User: What surface of the target does this minibinder cover? The target is 5-oxoprolinase subunit A from Corynebacterium glutamicum.

Target sequence: MTTIDLNSDLGESYGSWVMGNDVAVLDLVSSANIACGFHAGDATVLFKTVRAAHARHVRIGAHIGYNDIAGFGRRNLDVAHDDLVAETIYQIGAIQAAAKASGAVVEYVKPHGALYNTIAVDEAQAAAVIEGIKLVNPELSLMALAGSQIVEQARAAGLQVEQETFADRAYTADGQLVSRKLPGAVLHDPETAARQALAFATGQPITAITGESVLVDANSICVHGDNPQALALVEKIVTTLAAHEVQVSHAR

Starting binder, 66 residues: SKIVEFYEAKIKISRDEYEKRKSDIENGVFGNFSDDEKEELINMVASVYIEIVIKLLKELREKMRQ

Folding the sequences together gives this model.
């Protein structure tokens, strides 16, 4: 039986919050990255989202970001090592308290936005995030960009790492994401995105933007279902996975 | 498989209905509304459509686990 984890960003009060739609997305995914209040969300949103995910048996992850609510965590910040360690601990602690109050457990950390992208290439920032995670609970896994340097860095530090891929993004022949600034970086065709998702889920090579076959290790695929365009991609991904007997589950 | 094809058909019906309602609102079929009022109506129809599709996808996933 082939399985793949699907994850989605939830608990974010900015721009895309629609009551009911966030809750409905929990019915499609196996993991929820819940905003911890630095880039988005607040105490009430965090608590309610954790309870909703727990009630639906969806795995809960700390969606930590740089302290940048005004920029939605998308601005590159040069945060000192000790500050980033403390910010990591603080955010994980917040969601762990909400989870404990709900009878749930936080199982992983997935960074958001600029933090996610920075730690994929910046060993110093990555080291601070890894240290913060380990100081809270070394059993937490880190969900990070597939094939990035933080994957090996975190594993060498003793963390379990879950490699995340994106069905709607183009990849280079070296297995890296194509920059969003370049033409063709985003795949808008649901058929194309679904074929790529299936390849990730079944351990098959994807087609790079330049046409070569490339293998990318994948433990989880990020999806969104909060508007009709995003839903069209998710619909095709889910139906394609079902047609090929791939189950959506965080247990592999 | 036949199960997947059946659910794809249900989703297509829902999507076609959503697209028709959206187009009708844009073209003034339900009245002459401001751009902001049209956006609100379209968001209402989109929200219903999203809920239906997610429910259908959940049902499909449950049936395929049998």
């Amino acid at each position: 039986m082939t399985t793949i984890d699907l994850n989605s960003d939830l608990g974010e009060s900015y721009g895309s919050w629609v009551m009911g739609n966030d809750v409905a997305v929990l019915d499609l995914v196996s993991s929820a990255n819940i905003a911890c209040g630095f880039h988005a969300g607040d105490a009430t949103v965090l608590f309610k989202t954790v309870r909703a995910a727990h009630a639906r048996h969806v795995r809960i992850g700390a969606h930590i970001g740089y302290n940048d609510i005004a920029g939605f965590g998308r601005r590159n910040l040069d945060v000192a090592h000790d500050d980033l360690v403390a910010e990591t601990i603080y955010q994980i602690g917040a969601i762990q308290a909400a989870a404990k109050a709900s009878g749930a457990v936080v199982e992983y950390v997935k960074p958001h936005g600029a933090l996610y992208n920075t730690i994929a290439v910046d060993e110093a920032q990555a080291a601070a995030v890894i240290e913060g995670i380990k100081l809270v609970n070394p059993e937490l896994s880190l969900m990070a960009l597939a094939g990035s340097q933080i994957v090996e860095q975190a594993r060498a530090a003793g963390l379990q790492v879950e490699q995340e891929t994106f069905a709607d993004r183009a990849y280079t022949a070296d297995g890296q994401l194509v920059s969003r600034k370049l033409p063709g970086a985003v795949l808008h065709d649901p058929e194309t995105a679904a074929r790529q998702a299936l390849a990730f889920a079944t351990g098959q090579p994807i087609t790079a933007i330049t046409g070569e076959s490339v293998l990318v290790d994948a433990n989880s695929i990020c999806v969104h279902g909060d508007n009709p365009q995003a839903l069209a991609l998710v619909e095709k991904i889910v139906t394609t996975l079902a047609a090929h007997e791939v189950q959506v589950s965080h247990a592999r | 498989s036949k199960i997947v094809e059946f659910y794809e058909a249900k989703i297509k019906i829902s999507r076609d209905e959503y697209e028709k309602r959206k187009s009708d609102i844009e073209n003034g079929v339900f009245g002459n509304f401001s751009d902001d009022e049209k956006e609100e109506l379209i968001n209402m129809v989109a929200s219903v459509y999203i809920e239906i599709v997610i429910k259908l996808l959940k049902e499909l996933r449950e049936k395929m686990r049998q």

Reply: It covers a mostly helical patch built from two stretches of the target, around A24 to L28 and N227 to V248. Nonpolar target residues such as L28, P228, L231 and V238 lie alongside charged D27, E235 and K236, and the binder lays two helices across them. All structures and binding effects here are computed, and would need experiments to confirm.

User: In the binder's first helix, E8 forms a salt bridge with target K236 and rests against T239. If we swap in E8Q, does the binder hold on any differently?

Reply: Yes, it is predicted to hold on better. Glutamine, similar in size but neutral, keeps the T239 contact and gives up the salt bridge, while binder R61 loses its packing against target L28. These contacts don't explain the gain. E8Q is carried forward.

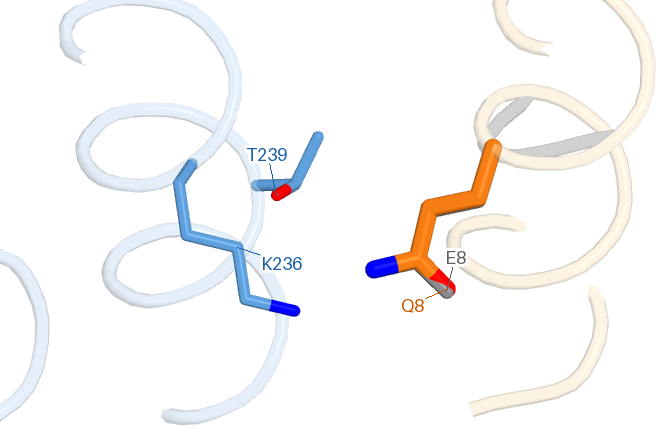
E8Q near target K236 and T239, with the old side chain gray, the new one orange and target residues blue. In every panel, a dashed line is a polar contact in that particular model; the text counts only contacts that most of the models share.

User: Binder R15 pairs with target E235, and Y49 on the second helix lies against P228 and L231. Does R15N/Y49G bind less well than the best design so far?

Reply: Yes, it is predicted to bind far less well, with no reliable placement on the target. Losing both a charge pair and an aromatic ring probably costs a lot, and glycine may loosen the helix, but the effects can't be separated.

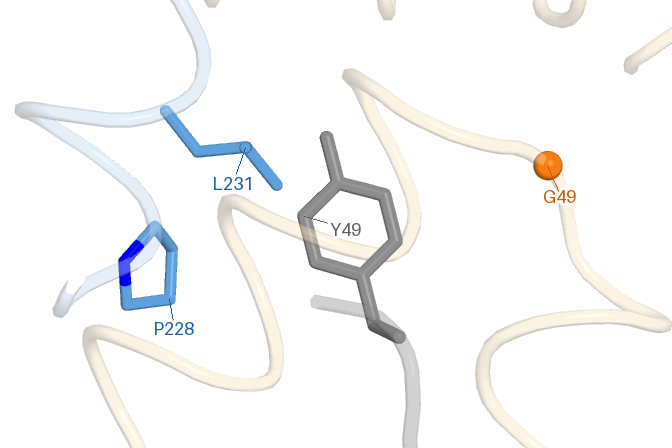
Y49G overlaid on the earlier design's pose, beside target P228 and L231.

User: Binder Q8 touches target T239, while R65 only grazes Q247 and V248. Is Q8Y/R65A expected to enhance or reduce affinity?

Reply: It is expected to reduce it greatly, and the bound arrangement becomes uncertain. Tyrosine may be too bulky there, or R65 may matter more than its light contacts suggest.

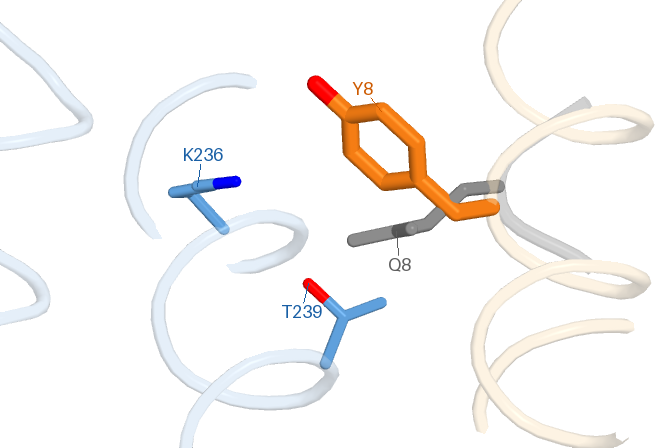
Q8Y with target K236 and T239.

User: L57, on the binder's second helix, sits against target L28, E235 and V238. Is L57R a better, worse or equivalent binder?

Reply: A far worse one, by prediction, with no dependable pose. Although E235 offers an opposite charge, arginine would probably have to bury its own charge between two hydrophobic side chains, where leucine fits naturally.

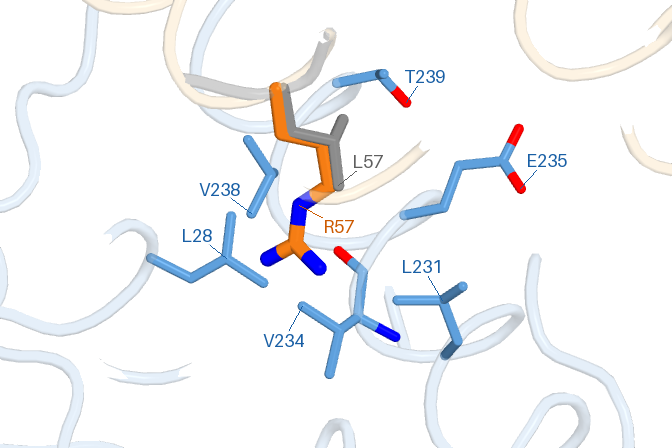
L57R superimposed on the earlier design's pose, among target L28, L231, E235 and V238.

User: Back to binder Y49, which covers target P228 and L231. Does Y49L alter the binder's hold?

Reply: Yes, its modelled hold weakens. Leucine only brushes those two residues, and binder I50 loses P228, although R61 regains target L28. The broad ring probably reaches surface that leucine cannot, and aromatic rings often stack well on proline.

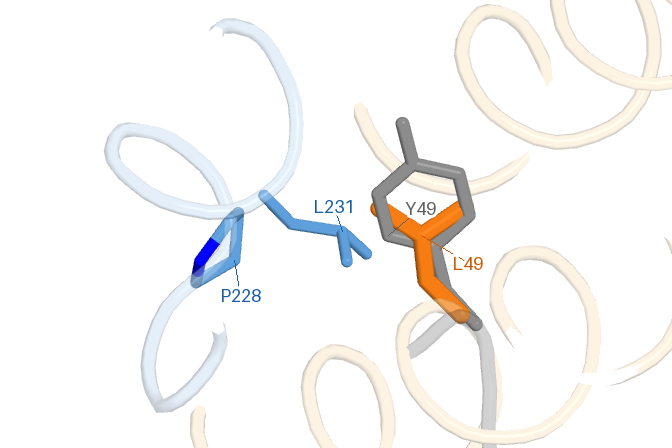
Y49L beside target P228 and L231.

User: Binder E51, in the second helix, has no steady target contact. Does E51K bind less well than the best design so far?

Reply: Yes, less well in the prediction. The lysine just skims target N21, which doesn't explain the loss. The best design so far still carries only E8Q.

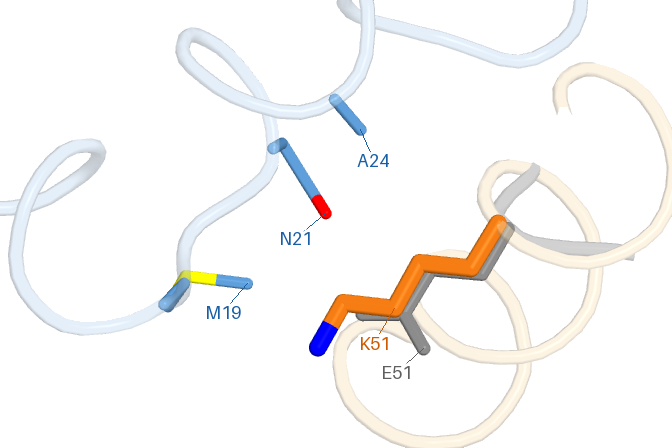
E51K near target M19, N21 and A24.

User: Binder R61, late in the second helix, hydrogen bonds to the backbone of target D27 and L28 and touches V248. Should R61M enhance or reduce affinity?

Reply: It is expected to enhance it. Methionine gives up those hydrogen bonds and settles against target L28, V238 and V248, a hydrophobic cluster that likely suits a flexible nonpolar chain better than a charged one. Binder R65 also gains a hydrogen bond to the V248 backbone, while Y49 loses target L231. R61M is kept alongside E8Q.

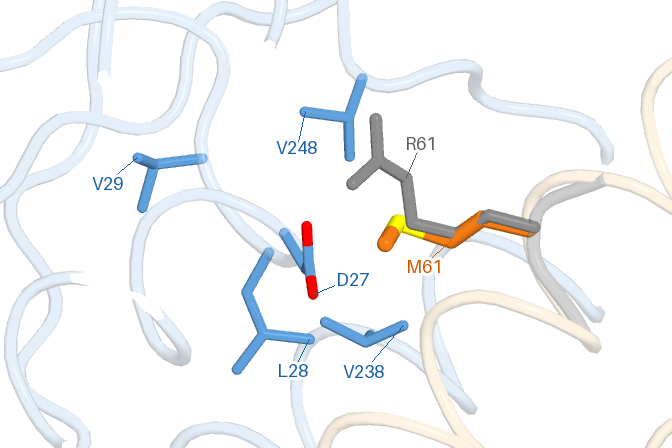
R61M among target D27, L28, V238 and V248.

User: Binder I54, midway along that helix, contacts target A24, L28 and L231. How does I54L rate: better, worse or equivalent?

Reply: Worse, as computed. Leucine touches the same three residues, and binder Y49 even regains L231, so the contacts offer no clear cause. Isoleucine's branching may simply fit this spot more closely.

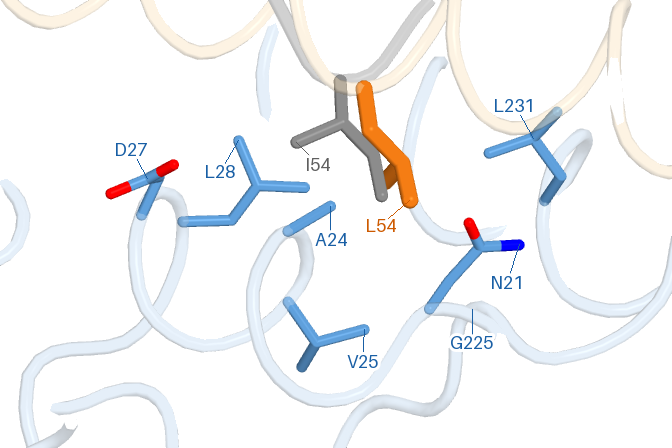
I54L with surrounding target residues, including A24, V25, L28 and L231.

User: I11 in the binder's first helix leans on target E235. With I11N swapped in, does the binder hold on any differently?

Reply: Yes, it is predicted to lose much of its hold, and no trustworthy complex emerges. Isoleucine may cover the nonpolar stem of E235 next to its salt bridge with binder R15. Asparagine is polar and a weaker helix former, so it would probably serve poorly.

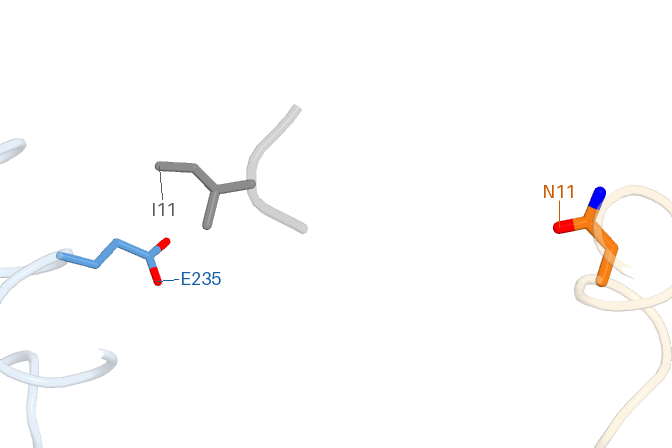
I11N laid over the earlier design's pose, next to target E235.

User: Binder S14, in the first helix, makes no lasting target contact, and S47, in the second, lightly brushes target N21. Does S14V/S47Q bind less well than the best design so far?

Reply: No, it is predicted to bind about as well. Q47 hydrogen bonds to N21 and binder Y49 regains target L231, while V14 finds no steady partner. An exposed hydrogen bond may gain little over bonding to water. The variant isn't adopted.

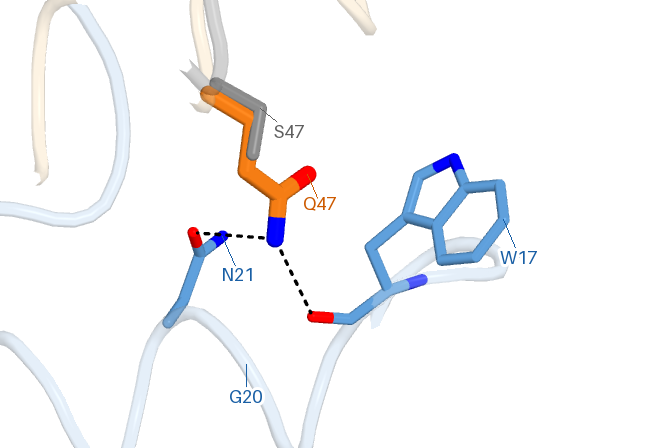
S47Q near target W17, G20 and N21.

User: And S47Q alone, replacing that serine at the edge of target N21: enhancing or reducing?

Reply: It is expected to be neither. Here the glutamine only grazes N21, so the hydrogen bond looks unreliable, and predicted binding is similar with or without it. S47 stays.

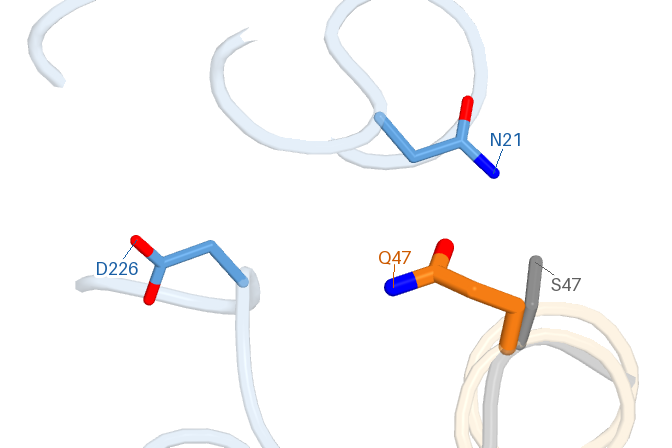
S47Q with target N21 and D226.

User: Neither S14 nor E51 of the binder steadily touches the target. Is S14V/E51K better, worse or equivalent?

Reply: It is a better binder in the prediction. K51 now lies against target G20 and binder Y49 recovers L231, while V14 still has no stable contact.

Yet E51K scored worse alone, before R61M was present, and S14V added nothing evident to S47Q. Valine might adjust how the helices sit together and help lysine reach the target, but neither change can take sole credit. Both join E8Q and R61M.

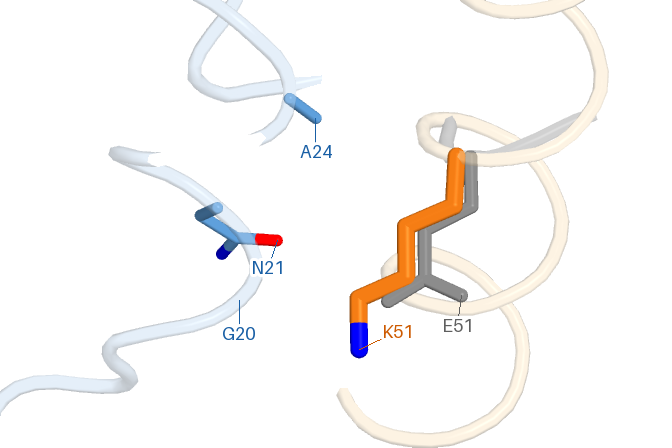
E51K beside target G20, N21 and A24.

User: M64, near the end of the binder's second helix, rests on target A242. Does swapping in M64F affect the hold?

Reply: Yes, the predicted hold is weaker. Phenylalanine still meets A242, but neighboring binder R65 loses its contact with target Q247. The rigid ring may fit this edge less easily than methionine does.

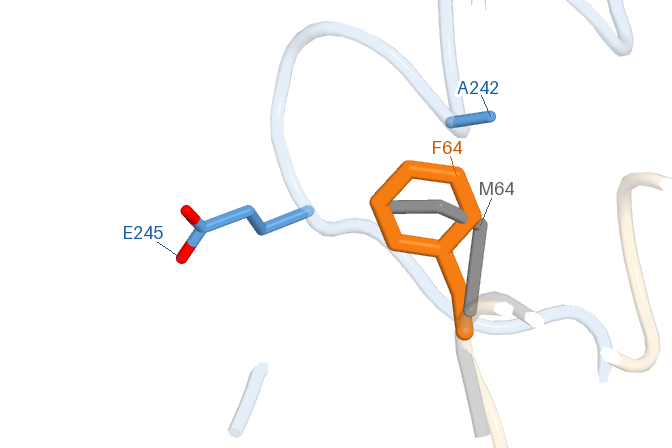
M64F near target A242 and E245.

User: On the binder's first helix, I11 touches target E235 and Y18 touches P228. Does I11G/Y18E bind less well than the best design so far?

Reply: Yes, far less well by prediction, and its position on the target is unresolved. Two packing side chains go at once, and glycine may destabilize the helix. That agrees with I11N, though the share due to Y18E is unknown.

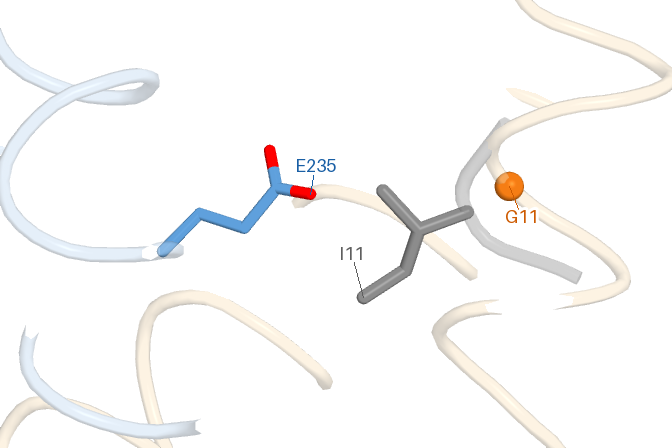
I11G placed on the earlier design's pose, beside target E235.

User: Binder R15 makes the salt bridge to target E235, and L57 contacts L28, E235 and V238. Is R15K/L57V expected to enhance or reduce affinity?

Reply: It is expected to reduce it sharply, even though both new residues keep those partners. Binder V4 and Q8 lose target T239, and Y18 loses P228. Meanwhile binder I50 picks up P228 and A232, and V53 picks up E235. The shorter side chains may tilt the binder and lift part of its first helix, but either change could be responsible.

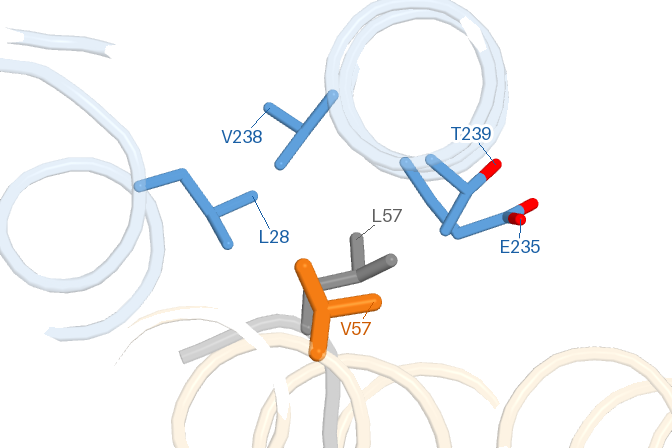
L57V among target L28, E235, V238 and T239.

User: In the binder's second helix, A46 meets target P228, and I50 meets N227 and L231. Would you call A46S/I50A better, worse or equivalent?

Reply: Far worse, as modelled. S46 hardly reaches P228 and A50 hardly reaches L231. Binder Y18 also loses P228, and Y49 loses L231. Together, the added polarity and lost bulk seem to undo the nonpolar packing at this end.

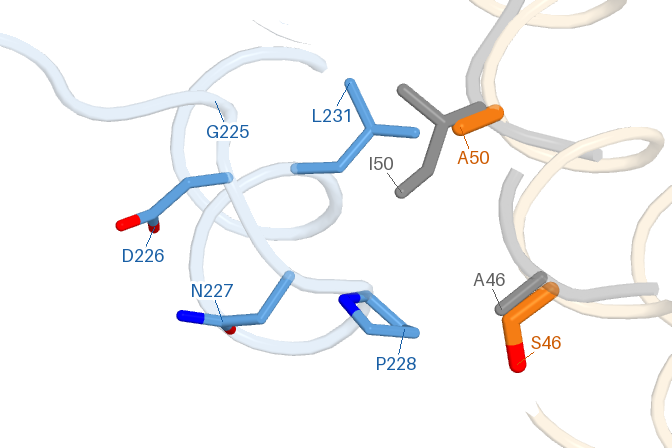
A46S/I50A by target N227, P228 and L231.

User: Binder M61 nestles against target L28, V238 and V248. If we put in M61K, does the binder hold on any differently?

Reply: Yes, it is predicted to hold less well. Lysine hydrogen bonds to the D27 and L28 backbone, as arginine did, but keeps only V238 as a packing partner. Binder R65 loses target Q247, while Y49 gains P228. Nonpolar packing again appears worth more here than backbone hydrogen bonds.

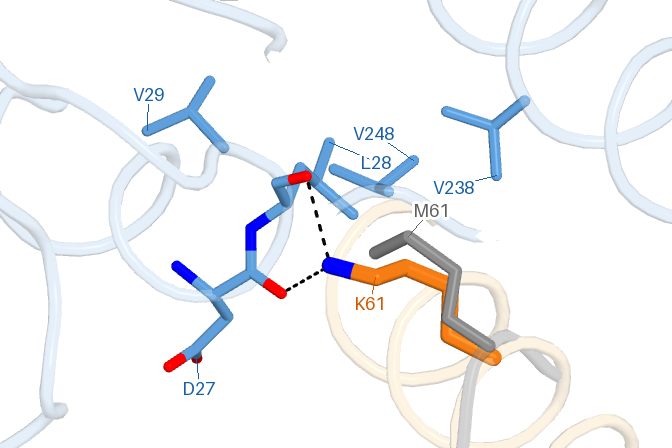
M61K with target D27, L28, V238 and V248.

User: In the best design so far, S47 hydrogen bonds to target N21, and M61 contacts that same hydrophobic cluster. Does S47T/M61A bind less well?

Reply: Yes, its computed binding is weaker. T47 only skims N21, A61 has no steady contact, and binder R65 loses its bond to the V248 backbone, though Y49 gains target P228. Alanine is plausibly too short for the cluster, but S47T may contribute too.

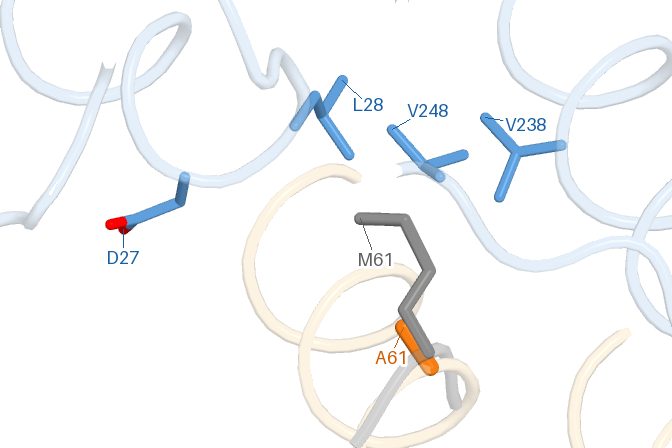
M61A facing target D27, L28, V238 and V248.

User: Which design comes out best overall?

Reply: The one carrying E8Q/S14V/E51K/R61M. It is predicted to bind far better than the start, with a confidently modelled interface.

Its sequence: SKIVEFYQAKIKIVRDEYEKRKSDIENGVFGNFSDDEKEELINMVASVYIKIVIKLLKELMEKMRQ

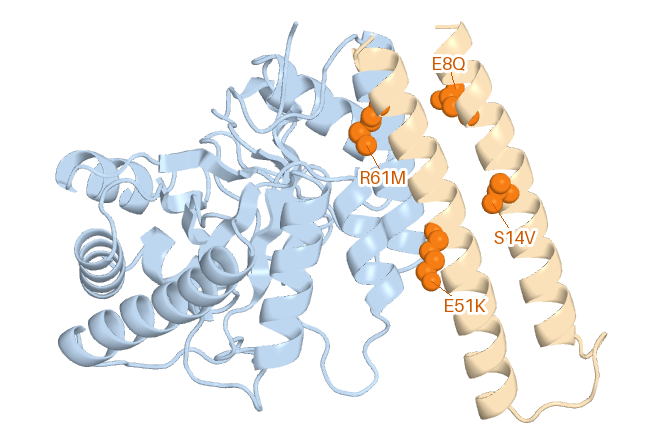
The whole final complex, with the target pale blue, the binder pale orange and side chains that differ from the start as orange spheres.

User: So what does this target want from a binder?

Reply: The predictions favor a closely fitted nonpolar face on the second helix. That means isoleucine at 54 against target A24, V25 and L28, leucine at 57 against L28 and V238, and a long, uncharged methionine at 61 reaching L28, V238 and V248. Around target P228 and L231 they favor aromatic Y49 and, on evidence from paired changes, binder A46, I50 and Y18. Over target A242, flexible M64 is preferred to phenylalanine.

On the first helix, they favor hydrophobic I11 against target E235 and neutral glutamine over glutamate at 8. The best design also retains salt bridges from R15 to target E235 and from K58 to D27, though neither is tested alone. Binder V14 and K51 are favored as a pair.

The predictions argue against charge at 57 or 61, a small polar residue at 11, and trimming the side chains that do the packing. Even a similar shape, such as leucine at 54, can lower predicted affinity, and an extra hydrogen bond or salt bridge need not raise it.